Target, a TfoX/Sxy family protein from Rickettsia (possibly one domain of it): MFGGYGIYKGGVMIGIIKSNELYFKSDLSTYEYFQSFGSEPFVYQSKGKLVTLSYWKVLSEIMEDQELLGKWFKLALNAAINSQKKK

Starting nanobody, numbered sequentially along the chain: QVQLVESGGGLVQAGGSLRLSCAASGSISSFHLLGWYRQAPGKQRELVAVILNGPSTRYADSVEGRSTISSDNAKNTVYLQLSSLKPEDTAVYYCNARAIEDGGPPRVLNYWGQGTQVTVSS

Computed backbone of the complex, before any changes:
């Protein structure tokens, strides 16, 4: 559907990989934090329309900082878990 | 909780320079993103500069080449050096600090200072 690969932890999708870029799950409480680093959400085309997903690009600065990357992972996991509970 | 206290604002002639300081106080954990924002009368608050707690910085186009953000981790202080100031730089400048608290359920911490006025006369 979105032309990438889902990343799962404990049965919930926490991220997307597409074109060698990693995207982490966000929610209403976290997306502004990702945005403040200069990140952008994942967008793909479906049936001639652009679809924006609540997954935000993990910038190279974050990928190179293992401690911060781990914290972003925890935010993504929590956001993904809470999203699944709604369904 | 954390308080952010800005200082160093004031009136300066065009072409001049100012150094803004933002001291953090209270029960502070490690902040990973520190920044300066500004708001001119009748405009929305806008980014000026951000620094990851490390080497990475980002600047708004309007101040790139005329500003430097830096931090002093020992003093829990972030600085913004402004030079070649223009009347368009007149605004209230706000300090911002963001981090992830992950000792329990993970959450984003986001703190703002009260602001310091910078006025650039022509």
């Amino acid at each position: 559907m979105f032309g990438g690969y889902g990343i799962y932890k404990g049965g919930v999708m926490i991220g997307i990989i597409k074109s060698n870029e990693l995207y982490f799950k966000s929610d209403l409480s976290t997306y502004e934090y990702f945005q403040s680093f200069g990140s952008e959400p994942f967008v793909y085309q479906s049936k001639g329309k652009l679809v924006t997903l609540s997954y935000w690009k993990v910038l190279s600065e974050i990928m190179e900082d293992q401690e911060l990357l781990g914290k972003w992972f925890k935010l993504a996991l929590n956001a993904a878990i809470n999203s699944q509970k709604k369904k | 909780q954390v308080q952010l206290v800005e200082s160093g604002g004031g009136l300066v002639q065009a072409g001049g320079s100012l150094r803004l300081s933002c001291a953090a106080s209270g029960s502070i954990s490690s902040f990973h993103l520190l920044g300066w924002y500004r708001q001119a009368p009748g405009k929305q608050r806008e980014l000026v500069a951000v620094i990851l707690n490390g080497p990475s910085t980002r600047y708004a186009d309007s101040v790139e080449g005329r500003s430097t953000i830096s931090s002093d981790n020992a003093k829990n202080t972030v600085y913004l050096q402004l030079s070649s100031l223009k009347p368009e730089d007149t605004a209230v400048y706000y300090c911002n600090a963001r981090a992830i608290e992950d000792g329990g359920p993970p959450r984003v911490l986001n703190y703002w200072g009260q602001g310091t006025q910078v006025t650039v006369s022509s």

The site was mostly helical. It combined a hydrophobic patch (target Y33, F37, L68, W72 and L75) with the polar S36, the acidic E32, E61 and D65, and the basic K71 and K74. The nanobody's CDR3 lay across target Y33 and the helix bearing K71 to N78, CDR1 touched S36, F37, L68 and K71, and CDR2 reached F37 and E61. All structures and binding outcomes here were computed, and none was measured.

The first variant made A99->G in CDR3, where the alanine had no consistent contact with the target. The model predicted that it would outperform the starting design, and it became the working design. G99 only grazed target Y33, so any benefit may have come from a loop better able to settle between the contact residues R98 and I100.

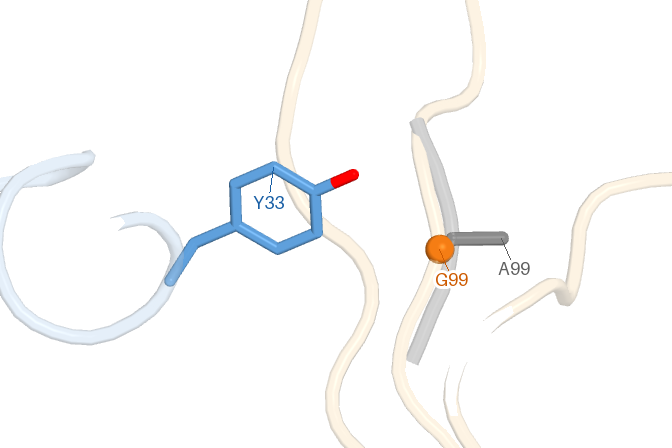
A99->G beside target Y33, with the old side chain in gray, the new in orange and target residues in blue. Each close-up shows one of several predicted models, with close polar atoms joined by dashes; the text follows the consensus of the predictions, so the two can differ.

G99->W put the largest side chain where the glycine had just brushed target Y33. This presumably made a far inferior binder, and G99 stayed. The variant had no reliable docked position. Since glycine ranked above alanine and tryptophan far below, the position probably had little room to spare.

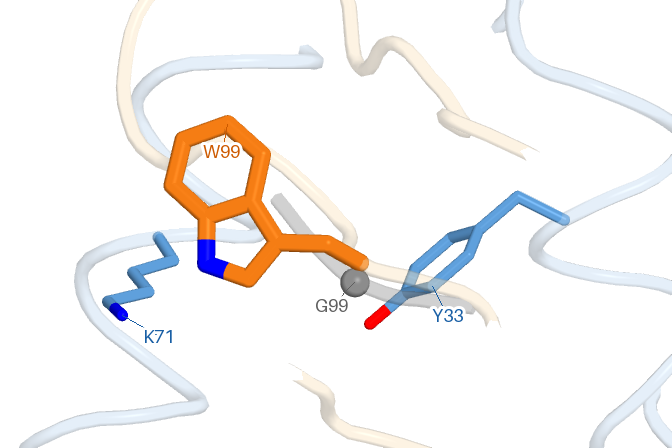
G99->W overlaid on the earlier pose, with target Y33 and K71.

S56->R lengthened a CDR2 residue that lightly touched target E61. The predicted interface became neither stronger nor weaker, and the serine was kept. R56 formed a salt bridge with E61 and binder N53 gained a hydrogen bond to target D65, while binder L52 lost its contact with E61. The gains may have been offset by the cost of ordering a long, flexible side chain.

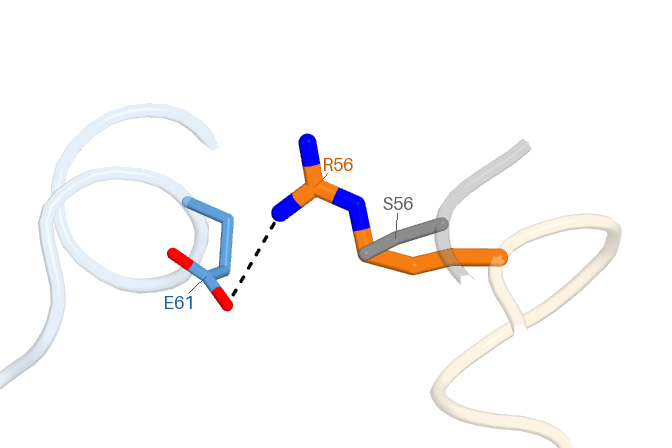
S56->R with target E61.

R98->P and I100->L were tried together in CDR3. The arginine had rested against target Y33 and S36, and the isoleucine against Y33, K71 and L75. The complex was predicted to form far less readily, and neither substitution was kept. No dependable pose emerged. Proline restricts the backbone and leucine branches differently from isoleucine, so either could have spoiled the fit around Y33.

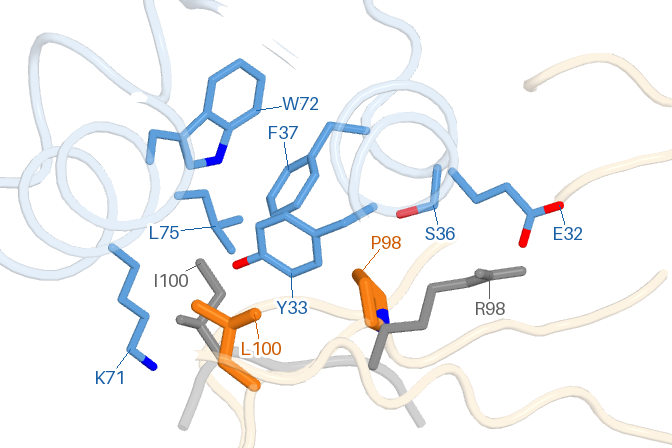
R98->P and I100->L with target residues including Y33, S36, K71 and L75.

R58->Y replaced a CDR2 arginine that hydrogen-bonded to the backbone of target S36 and lay against F37. When it was introduced, predicted binding weakened, so R58 remained. The nanobody docked differently, with Y58 against target S60, M63 and E64 and hydrogen-bonded to E64. The arginine's hold on the backbone may have helped fix the original orientation.

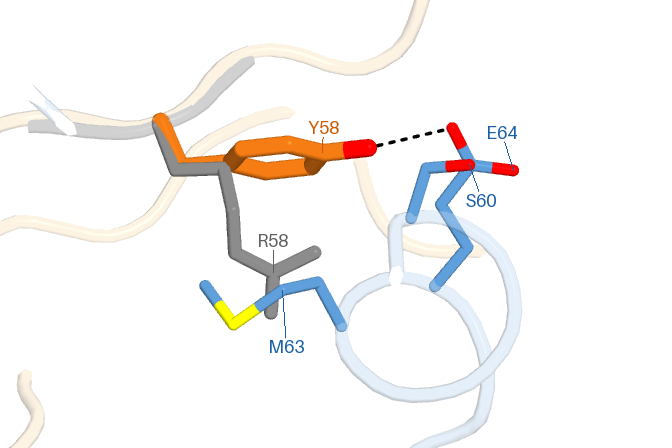
R58->Y with target S60, M63 and E64, the old binder overlaid on the new pose.

P106->D and V108->L changed two CDR3 residues that flanked target L75, the proline also touching K74 and N78, and the valine T30 and Y33. The computed effect on binding was strongly negative, and both were dropped. The model could not place the variant with confidence. A charge against the hydrophobic patch, the loss of proline's rigidity or a poorly fitting leucine could each have been responsible.

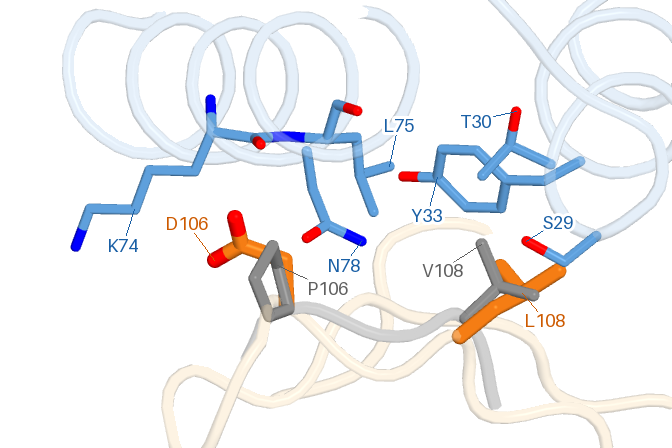
P106->D and V108->L overlaid on the earlier pose, with target T30, Y33, K74, L75 and N78.

D102->S came with V108->T. The aspartate had touched target K71 and formed a salt bridge with K74, while the valine sat against T30, Y33 and L75. The working design was predicted to be much the better binder and was left unchanged. The variant found no convincing pose. It had both lost a charge pair and brought a hydroxyl to a largely nonpolar surface, and the two costs could not be separated.

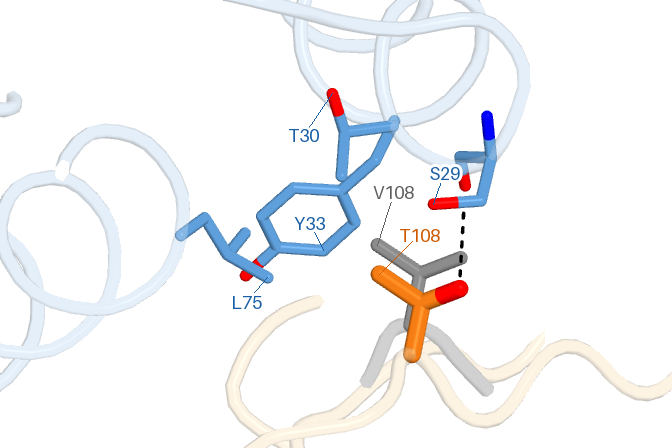
V108->T with target S29, T30, Y33 and L75.

R107->Y altered a CDR3 residue that made only glancing contact with target L75. In the model this gave a far inferior binder, and the arginine stayed. No trustworthy complex was obtained. So light a contact did not explain the result, though R107 may have supported the loop's shape between P106 and V108.

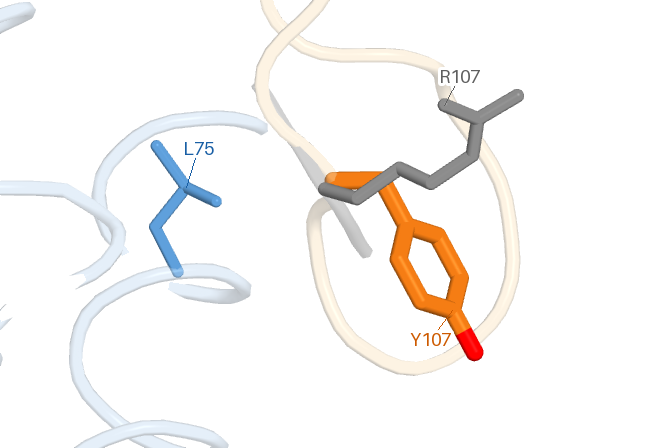
R107->Y overlaid on the earlier pose, with target L75.

R58->K was paired with D102->W. The arginine had engaged target F37 and the S36 backbone, and the aspartate K71 and K74. The interface was expected to become much weaker, and the pair was discarded. Docking was again uncertain. Lysine keeps the charge but lacks arginine's broad hydrogen-bonding group, and tryptophan cannot form a salt bridge, so either or both may have mattered.

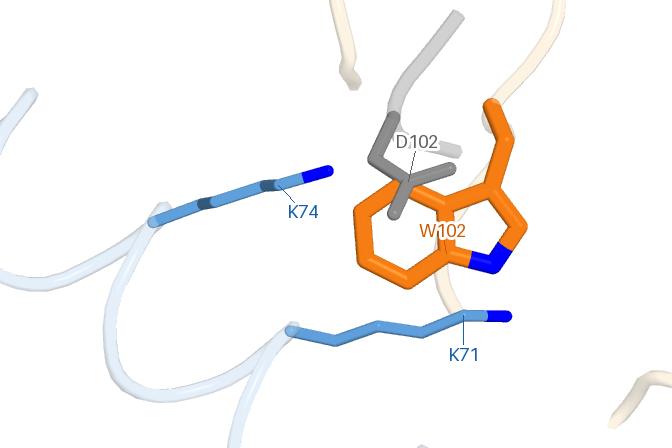
D102->W overlaid on the earlier pose, with target K71 and K74.

S56->D and I100->G changed the serine at the edge of target E61 and the isoleucine that covered Y33, K71 and L75. The modelled complex formed far less readily, and the working design stood. There was no well-defined pose. Plausibly the aspartate repelled E61, the glycine left the hydrophobic patch uncovered, or both.

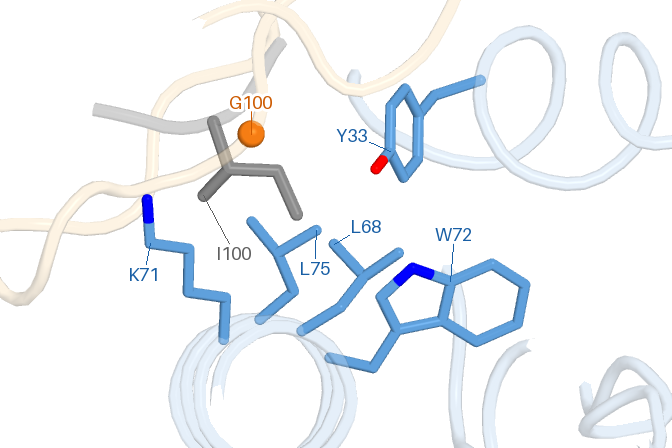
I100->G overlaid on the earlier pose, with target Y33, L68, K71, W72 and L75.

L52->K was combined with S56->R in CDR2, where the leucine had leaned on target F37 and E61 and the serine had skimmed E61. With both introduced, predicted binding improved greatly, and this became the working design. K52 still lay against F37, but also hydrogen-bonded to its backbone and formed a salt bridge with E61, against which R56 now rested. Elsewhere, binder Y37 gained a hydrogen bond to target S36, and binder R98 one to the E32 backbone. Because S56->R alone had been neutral, the lysine was the likelier source of the gain, its hydrocarbon stem suiting F37 and its charged tip suiting E61.

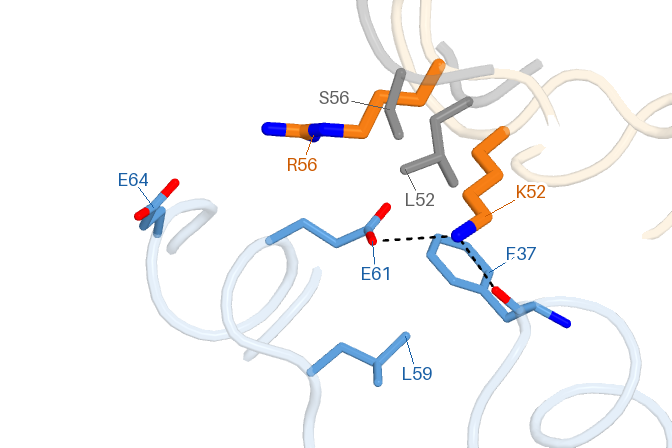
L52->K and S56->R with target F37, L59, E61 and E64.

R98->D reversed the charge of a residue that hydrogen-bonded to target S36 and the E32 backbone. The predicted effect was negative, and R98 was retained. D98 touched Y33 but made neither hydrogen bond, and binder H32 lost its contacts with Y33. The aspartate was probably too short to replace those bonds, and its charge ill suited to the nearby E32.

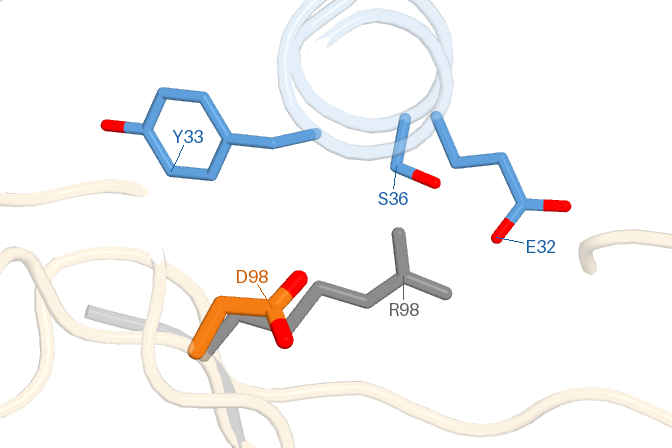
R98->D with target E32, Y33 and S36.

V50->Y and D102->K replaced a CDR2 valine that just reached target S36 and the aspartate that lay against K71 and bridged to K74. The working design remained by far the better predicted binder. Y50 made no lasting contact, K102 only grazed K71, and binder Y37 and R58 lost their hydrogen bonds to S36. Repulsion from the two target lysines was a likely factor, but the bulky tyrosine could also have disturbed the contacts around S36.

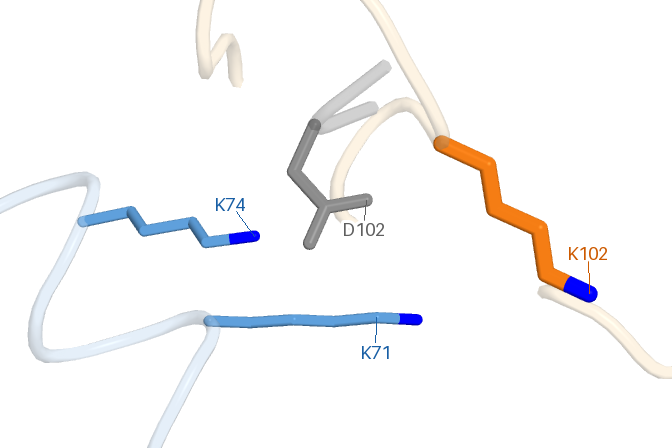
D102->K with target K71 and K74.

G104->P and N110->S changed two CDR3 residues with no regular target contact. Together they presumably made a superior binder, and both were carried forward. Neither new residue made a steady contact either, but binder L47 now met target S36, D102 moved its salt bridge from K74 to K71, and R98 lost its bond to the E32 backbone. These shifts did not clearly explain the gain. Proline may have stiffened the loop usefully, although it was never tested alone.

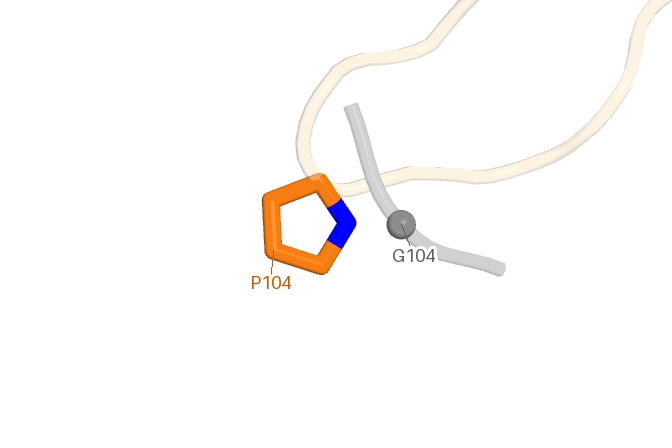
G104->P, with no target residue near enough to be drawn.

D102->E and V108->I each added one carbon, to the aspartate paired with target K71 and to the valine against T30, Y33 and L75. The computed interface was about as strong as before, so neither was adopted. E102 touched K71 and bridged to K74, and I108 kept the valine's partners. Preserving the negative charge and the branched hydrophobic shape apparently sufficed.

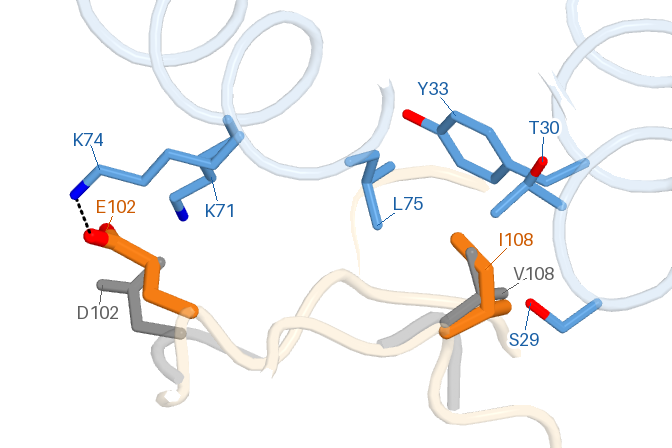
D102->E and V108->I with target T30, Y33, K71, K74 and L75 among the residues drawn.

K52->L restored the original leucine in place of the lysine that held target F37 and E61. The complex was predicted to form far less readily, and K52 stayed. L52 still touched F37, but the backbone hydrogen bond and the salt bridge were gone, as was binder L47's contact with S36. With R56 still present, this isolated the lysine's contribution and suggested that its charged tip was what counted.

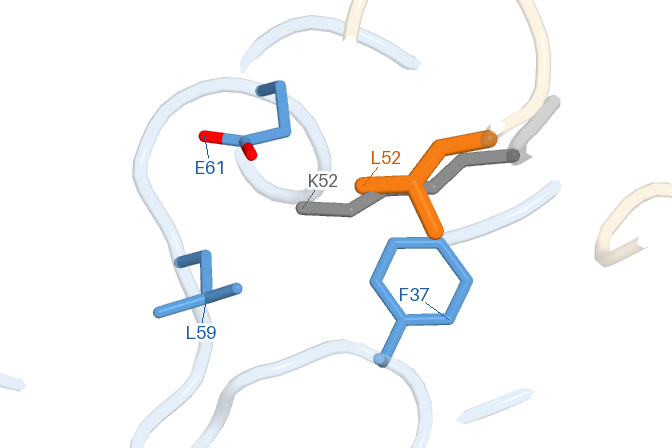
K52->L with target F37, L59 and E61.

The best design carried A99->G, L52->K, S56->R, G104->P and N110->S. It had a confidently modelled interface and was predicted to bind far better than the start.

Its sequence: QVQLVESGGGLVQAGGSLRLSCAASGSISSFHLLGWYRQAPGKQRELVAVIKNGPRTRYADSVEGRSTISSDNAKNTVYLQLSSLKPEDTAVYYCNARGIEDGPPPRVLSYWGQGTQVTVSS

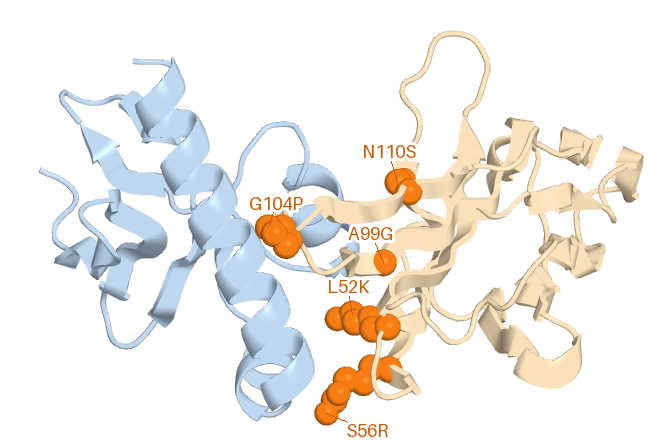
The final complex, with the target in pale blue, the binder in pale orange and side chains that differ from the start as orange spheres.

For this target, the predictions favored a hydrophobic center bordered by matched charges. The clearest preference was for lysine at binder position 52, reaching target F37 and E61. Arginine was favored at 58, bonding to the S36 backbone, and at 98, engaging E32, Y33 and S36, while arginine at 56 added little alone. In CDR3, I100, P106 and valine or isoleucine at 108 covered the patch around target Y33 and L75, and aspartate or glutamate at 102 met K71 or K74, though the evidence for these came from paired substitutions. Binder H32 and L33, along with the framework's Y37, R45 and L47, also made contacts but were never varied.

Away from the main contacts, the predictions favored glycine at 99, arginine at 107, and P104 together with S110. They argued against tryptophan at 99, tyrosine at 58 or 107, leucine at 52 and an acid at 98. Less certainly, they also disfavored removing the negative charge at 102, or putting polar residues or glycine where CDR3 covered the hydrophobic patch.